Designing a nanobody against a putative pre-16S rRNA nuclease

The target is a bacterial protein annotated as a putative pre-16S rRNA nuclease. Its site combines a short strand, helices bearing hydrophobic and polar side chains, and loops with charged residues.

Target sequence: MGRILAIDFGKKHIGLAVSDETKTIATGLDTLSYHNKKEVIEKLKQIVKDKEVEKIVLGYPISMSGKITKIGLEVLEFKKFLEQNLSLKIELLDERLTTEISKRIVEQVRRKPTPPKALLDKLSAIIMLQDYLSQIKK

Starting nanobody: QVQLQESGGGLVQAGGSLRLSCAGSGRLDDFVYIAWFRQAPGKEREFVSSIYIIFGKTVYRDSVKGRFTIARDNAANAVYLQMNSLKPEDTAVYYCAAQDLETGKLYWGQGTQVTVSS

Backbone model:
């Protein structure tokens, strides 16, 4: 019985959340800071092993018009990189509103006008994974 | 250090109701979520319900949907679990858990016994 790992990809930071074994609740993991792709894949391989991950869901920023953005192309490149280095199913998830929702929540709750990027990335990964888990449990 | 304390457990007849409360040493807004888990004798700990404080979403185990309600009580700085239409299979020790927003650390309470007699 494997877990689902959610990835919110960024150029310097990667937000992470993992499900429980029953795929019911999403829990945030430490945000990854990295210099290169080799460092990222080594850290992800360890998480996959330690958490017994069976599937990765990767956030994909679709524009409101449906056009592919520059950041969207970077996510597709990252998906290909993960496929080449991991033997796991990787599903893209629509994250059009998740980051903006995360920012508003942190600003409202923490009363900080500019929340730390690592906190936003973590919260975005959690929201995205929890939404996904809710969809598959119907 | 975050400390969580459950209360409201007890003995109740089948069909009855109980209300559990989970209170902590910190503000509710310091957490990503507060969740209830339970463990019956001879069974593994299982998820019951959660509320994501940050964005208000509630999640329920299928077997408790429609019978249990989780909500925050801002005045008490607590989260409660209203358990209605209780069944003998709901008998367990109920634990609250909370994930700290900034550190991601997971904290557990000591548990409160719920016993549903037939």
């Amino acid at each position: 019985m494997g877990r689902i790992l959610a990835i919110d990809f960024g150029k310097k930071h990667i937000g992470l959340a993992v499900s429980d074994e029953t795929k019911t609740i999403a829990t945030g993991l430490d945000t990854l800071s990295y210099h290169n792709k080799k460092e990222v894949i080594e850290k992800l391989k360890q998480i996959v092993k330690d958490k017994e991950v069976e599937k990765i869901v990767l956030g994909y920023p679709i524009s409101m018009s449906g056009k592919i953005t520059k950041i969207g192309l970077e996510v597709l490149e990252f998906k290909k990189f993960l496929e080449q280095n991991l033997s796991l199913k990787i599903e893209l998830l629509d994250e059009r509103l998740t980051t903006e929702i995360s920012k508003r929540i942190v600003e409202q709750v923490r009363r900080k006008p500019t929340p730390p990027k690592a906190l936003l990335d973590k919260l975005s990964a959690i929201i995205m994974l929890q939404d996904y888990l809710s969809q598959i449990k119907k | 250090q975050v400390q969580l304390q459950e209360s409201g457990g007890g003995l109740v007849q089948a069909g009855g109701s109980l209300r559990l409360s989970c209170a902590g040493s910190g503000r509710l807004d310091d957490f990503v979520y507060i969740a209830w888990f339970r463990q019956a004798p001879g069974k593994e700990r299982e998820f019951v319900s959660s509320i994501y404080i940050i964005f208000g979403k509630t999640v329920y185990r299928d077997s408790v949907k429609g019978r249990f309600t989780i909500a925050r009580d801002n005045a008490a700085n607590a989260v409660y679990l209203q358990m209605n239409s209780l069944k003998p299979e709901d008998t367990a020790v109920y634990y609250c858990a909370a994930q700290d927003l900034e550190t991601g650390k997971l904290y557990w309470g000591q548990g409160t016994q719920v016993t549903v007699s037939s």

Every structure and every effect on binding described here is predicted by computer, not measured. Residues are numbered sequentially along each chain, without an antibody numbering scheme.

At the start, binder Tyr33 and Phe47 lie against the target's strand around Ile25. Binder Tyr52 spans strand and helix, while its neighbours Ile54 and Phe55 meet target Ile105. Each mutant is made from the best design so far, the baseline, and compared with it.

Problem: What does L106M, in the binder's CDR3, do?

Solution: It ranks higher and becomes the baseline. Neither leucine nor methionine keeps a steady contact with the target. Elsewhere, binder Tyr52 gains packing on target Ile25, and binder Val59 on target Thr24, so the benefit may be indirect.

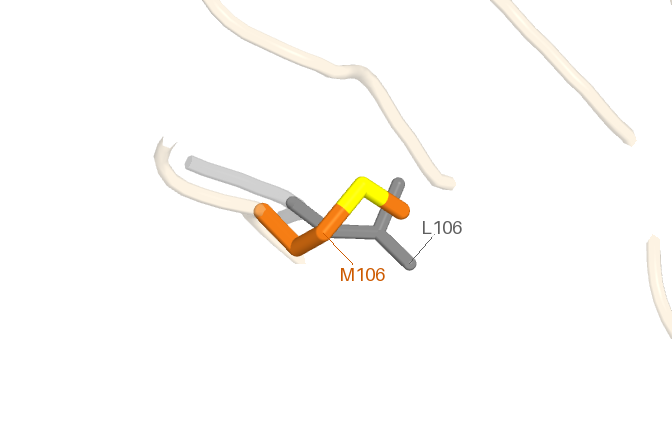
L106M is shown with no target residue near enough to draw, in close-up colours of gray for the old side chain, orange for the new and blue for the target. In every panel, a dashed line is a polar contact in that particular model; the discussion ignores those that don't recur across predictions.

Problem: How does E102Y, also in CDR3, fare?

Solution: This mutant ranks lower. The glutamate packs against target Arg110 and forms a salt bridge with it, whereas the tyrosine mutant cannot be placed reliably. Losing the charge pair is a plausible cause.

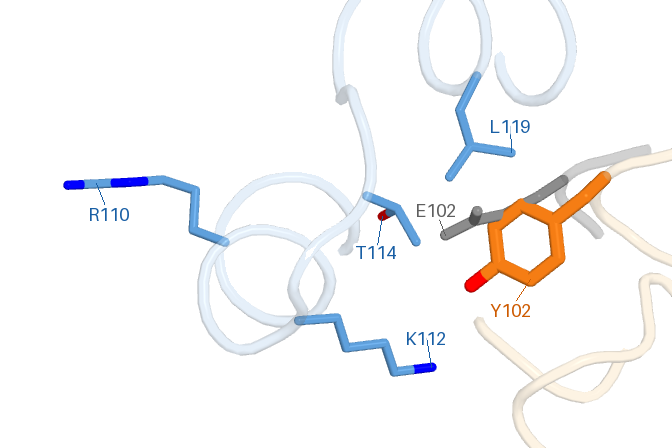
E102Y is shown with target Arg110, Lys112, Thr114 and Leu119.

Problem: What follows from Y33K in CDR1?

Solution: The design ranks far lower. The tyrosine rests on target Ile25 and Thr27 and hydrogen-bonds to the latter. With lysine the pose is uncertain; a flexible, charged chain probably covers this strand poorly compared with a flat ring.

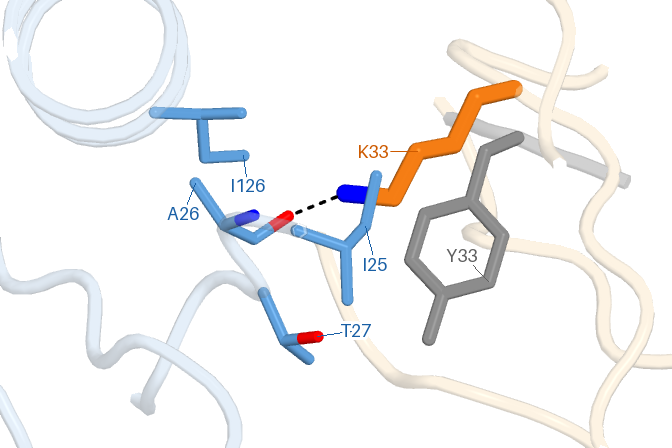
Y33K appears beside target Ile25, Ala26, Thr27 and Ile126.

Problem: And F55D, in CDR2?

Solution: It too ranks far lower. The phenylalanine lies against target Ile105 and Ile127, and no dependable pose emerges with aspartate. A carboxylate would likely pay to shed its water here while finding no partner among the isoleucines.

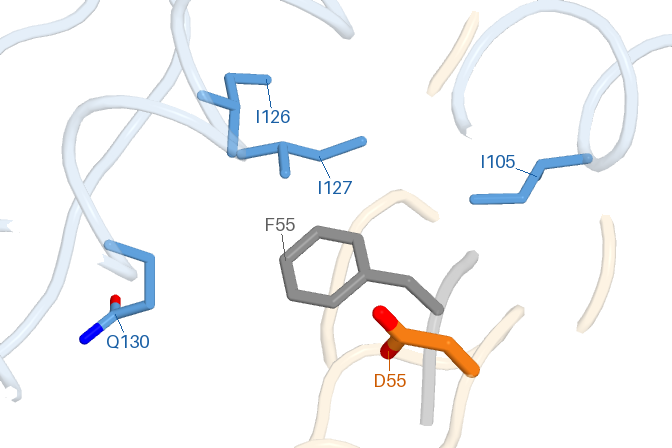
F55D, laid onto the earlier pose, is shown with target Ile105, Ile126, Ile127 and Gln130.

Problem: What happens when CDR1 and CDR3 change together in D29W+E102D?

Solution: The pair ranks lower. In the baseline, binder Asp29 only grazes target Val109, while binder Glu102 pairs with target Arg110. The mutant's placement is unclear, and we cannot separate the added bulk from the shortened acid.

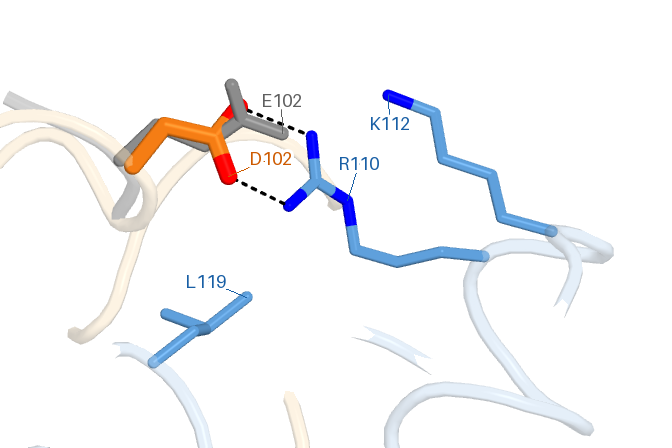
E102D is shown with target Arg110, Lys112 and Leu119.

Problem: Where does V59T, in CDR2, rank?

Solution: Lower than the baseline. The valine packs on target Thr24, and the mutant has no trustworthy pose. Threonine is similar in shape but trades a methyl for a hydroxyl, which suggests that this spot prefers a nonpolar surface.

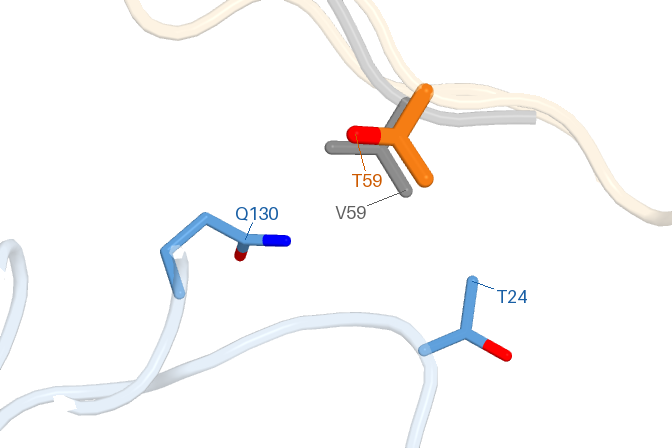
V59T appears with target Thr24 and Gln130.

Problem: What does S50W do in the same loop?

Solution: It ranks lower. The serine just brushes target Ile25, and with tryptophan the complex is not confidently modelled. There may be too little room for so large a ring.

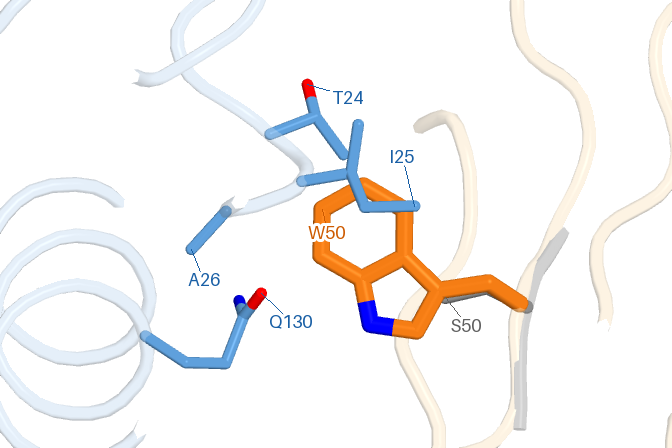
S50W, laid onto the earlier pose, is shown with target Thr24, Ile25, Ala26 and Gln130.

Problem: How does F55Y+E102D, spanning CDR2 and CDR3, compare?

Solution: It ranks higher, and both mutations join L106M in the baseline. Binder Tyr55 keeps the ring's contact with target Ile127 and exchanges Ile105 for Ile101. Binder Asp102 leaves target Arg110, packs on Lys112 and Pro113, and hydrogen-bonds to the backbone and side chain of Thr114. Among other shifts, binder Asp30 gains a salt bridge to target Lys112. E102D has now appeared in both a losing and a winning pair, and neither mutation here can take sole credit.

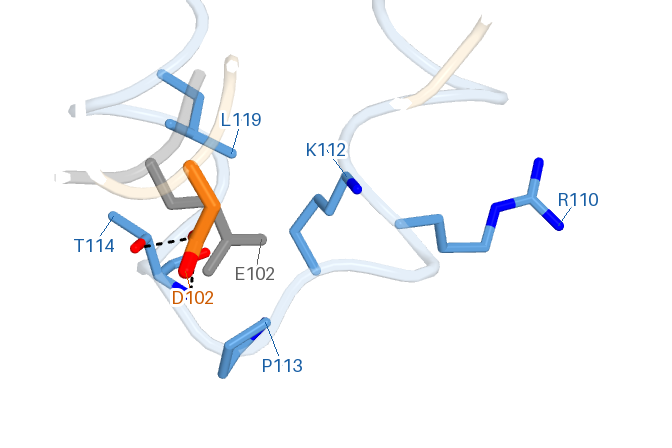
E102D is shown with target Arg110, Lys112, Pro113, Thr114 and Leu119.

Problem: What comes of D29N+Y52Q, in CDR1 and CDR2?

Solution: The mutant ranks far lower and lacks a reliable pose. In the baseline, binder Asp29 packs on target Gln108. Binder Tyr52 lies against target Ile126 and Gln130 and hydrogen-bonds to Gln130 and the Ala26 backbone. The tyrosine seems the greater loss, though a double mutant cannot establish that.

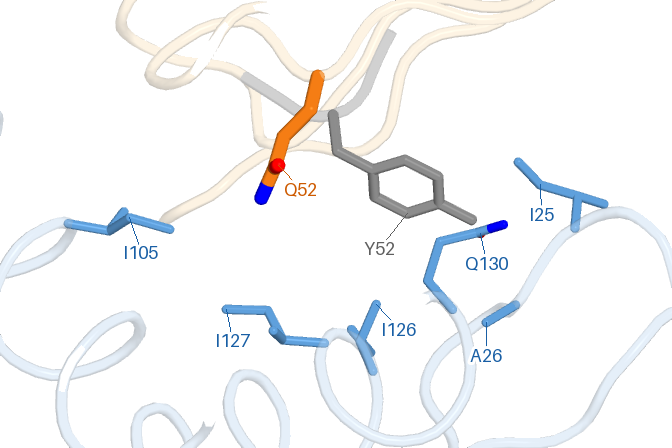
Y52Q appears among target Ile25, Ala26, Ile105, Ile126, Ile127 and Gln130.

Problem: What about Y52F alone?

Solution: This also ranks far lower, with the pose left in doubt. Phenylalanine retains the ring and lacks only the hydroxyl. We can infer that the hydrogen bonds to target Ala26 and Gln130 are central to what the tyrosine provides.

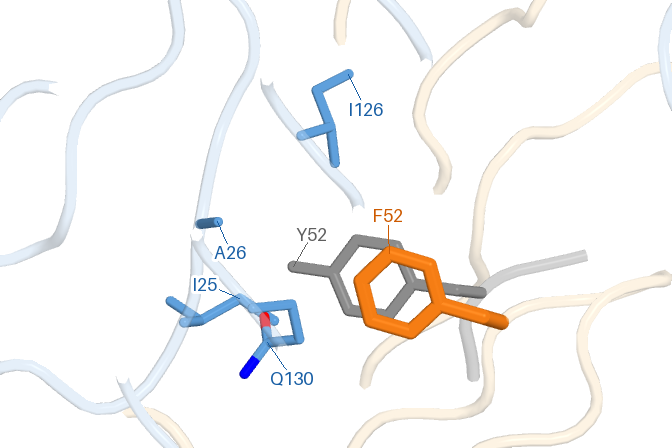
Y52F is shown with target Ile25, Ala26, Ile126 and Gln130.

Problem: How does the design respond to G104K in CDR3?

Solution: It ranks far higher, and the mutation is carried forward. Glycine scarcely reaches target Lys122. The new lysine packs on target Gly28 and Leu29 and hydrogen-bonds to the Lys122 backbone, so its long chain apparently fills unused space between strand and helix. Contacts also shift elsewhere: binder Ile54 gains target Val109 and Leu119, and binder Asp29 and Asp30 turn to target Arg111.

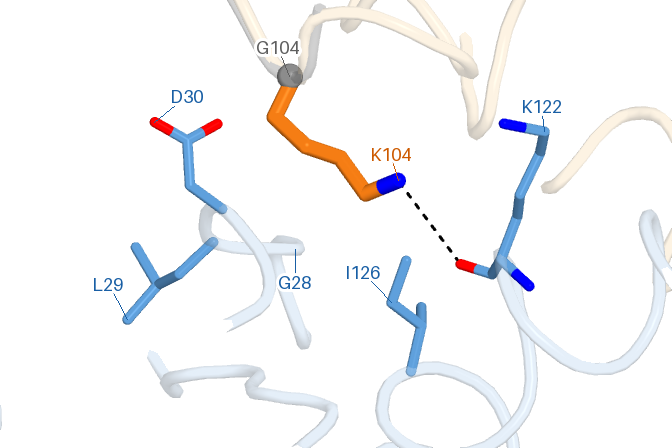
G104K, with the old binder laid onto the new pose, is shown with target Gly28, Leu29, Asp30, Lys122 and Ile126.

Problem: Where does Y55F+K104Y land?

Solution: It ranks lower. Binder Phe55 keeps target Ile105 and Ile127 and adds Ile101, but lacks the Gln130 contact that the tyrosine now makes. Binder Tyr104 retains the lysine's contacts and adds target Asp30. Meanwhile, binder Asp29 and Asp30 lose their bonds to target Arg111. Those losses may outweigh the new packing, but neither mutation is isolated.

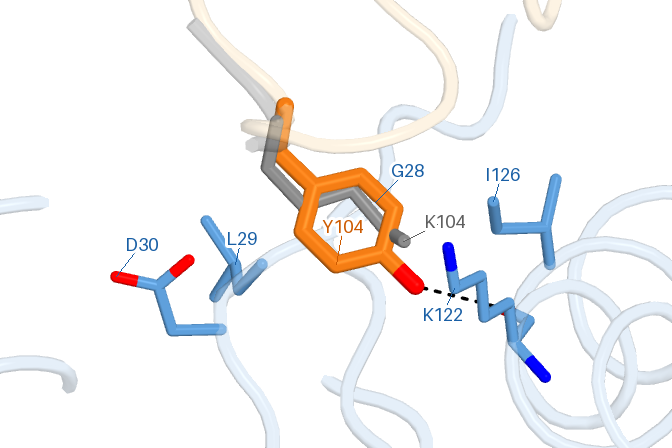
K104Y appears with target Gly28, Leu29, Asp30, Lys122 and Ile126.

Problem: What is the effect of K57L in CDR2?

Solution: The leucine mutant ranks lower. Both side chains pack on target Gln130, but only lysine can hydrogen-bond to target Ser134. That missing bond may explain the drop, along with the loss of the CDR1 bonds to target Arg111.

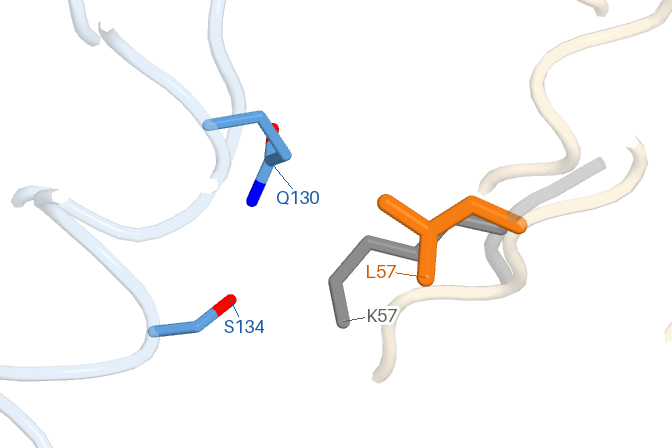
K57L is shown with target Gln130 and Ser134.

Problem: How does Y52T fare in CDR2?

Solution: It ranks far lower, and its placement is unresolved. Threonine offers a hydroxyl, but presumably on too short a stalk to reach target Ala26 and Gln130, and it has no ring to lay against Ile126.

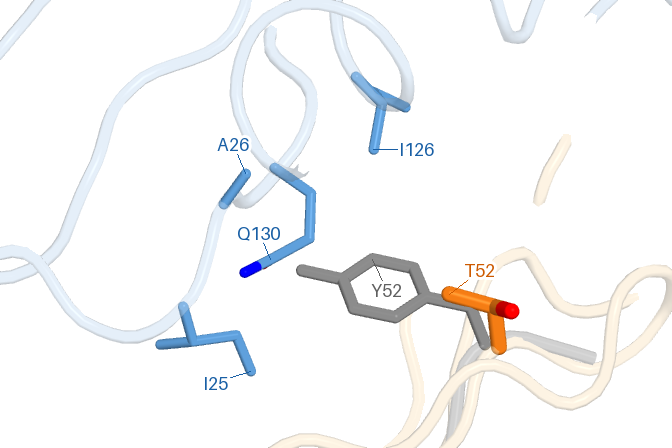
Y52T, laid onto the earlier pose, is shown with target Ile25, Ala26, Ile126 and Gln130.

Problem: What does D102H do in CDR3?

Solution: It ranks about level, so the baseline stays. The aspartate by now forms salt bridges with target Arg111 and Lys122, while histidine simply packs on Lys122. New contacts, including a salt bridge from binder Asp29 to target Lys112, may compensate.

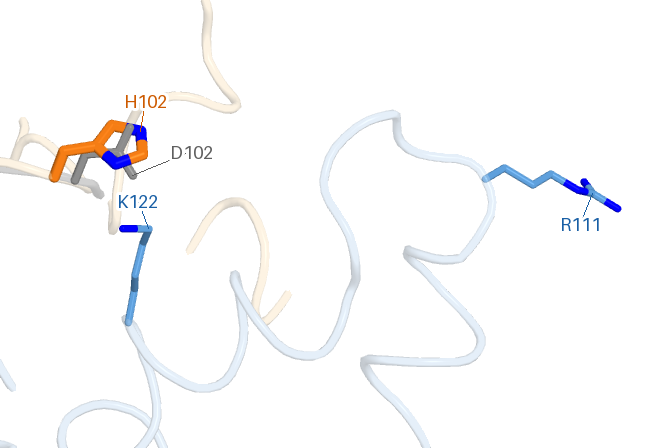
D102H appears beside target Arg111 and Lys122.

Problem: What results from Y52L+K104R, in CDR2 and CDR3?

Solution: The pair ranks far lower, with no convincing pose. Leucine cannot make the tyrosine's hydrogen bonds to target Ala26 and Gln130, which is probably explanation enough given the other replacements there. Whether arginine could preserve the lysine's contacts with target Gly28, Leu29 and Lys122 remains open.

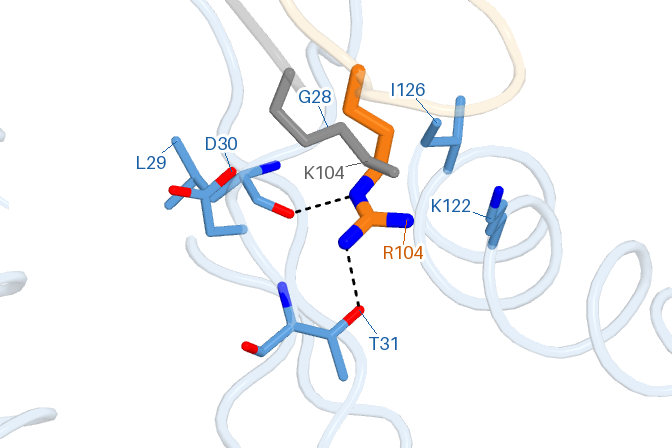
K104R is shown with target Gly28, Leu29, Asp30, Thr31, Lys122 and Ile126.

The best design carries F55Y+E102D+G104K+L106M. It ranks far higher than the start, and its interface is predicted with confidence.

Final nanobody: QVQLQESGGGLVQAGGSLRLSCAGSGRLDDFVYIAWFRQAPGKEREFVSSIYIIYGKTVYRDSVKGRFTIARDNAANAVYLQMNSLKPEDTAVYYCAAQDLDTKKMYWGQGTQVTVSS

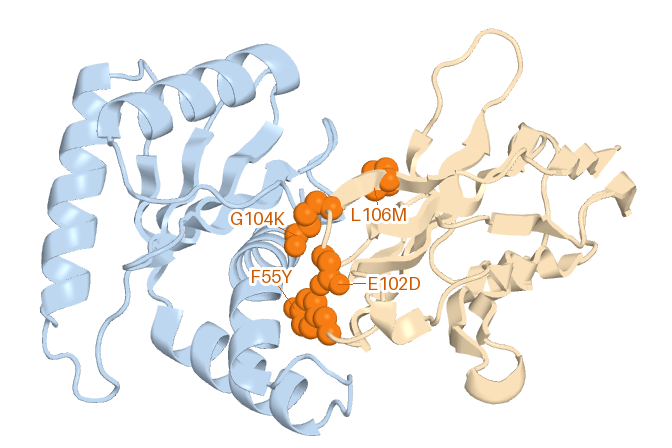
The whole final complex is shown with the target in pale blue, the binder in pale orange and the side chains that differ from the start as orange spheres.

What, then, does this target want from a binder? The predictions favor tyrosine at binder position 52, where ring and hydroxyl link target Ala26 with Ile126 and Gln130, and tyrosine at 33, over target Ile25 and Thr27. They favor an aromatic ring at binder position 55, against target Ile105 and Ile127. Lysine suits binder position 104, reaching target Gly28, Leu29 and the Lys122 backbone, and also 57, reaching target Ser134. Nonpolar valine is preferred to threonine at binder position 59. An acid at 102 complements the target's basic residues, although histidine does about as well in the final setting, and methionine at 106 helps without steady contact.

The predictions argue against replacing binder Tyr52, even with phenylalanine, and against trading the rings at 33 and 55 for charged side chains. Tryptophan at binder position 50, leucine at 57 and tyrosine at 102 are also disfavored.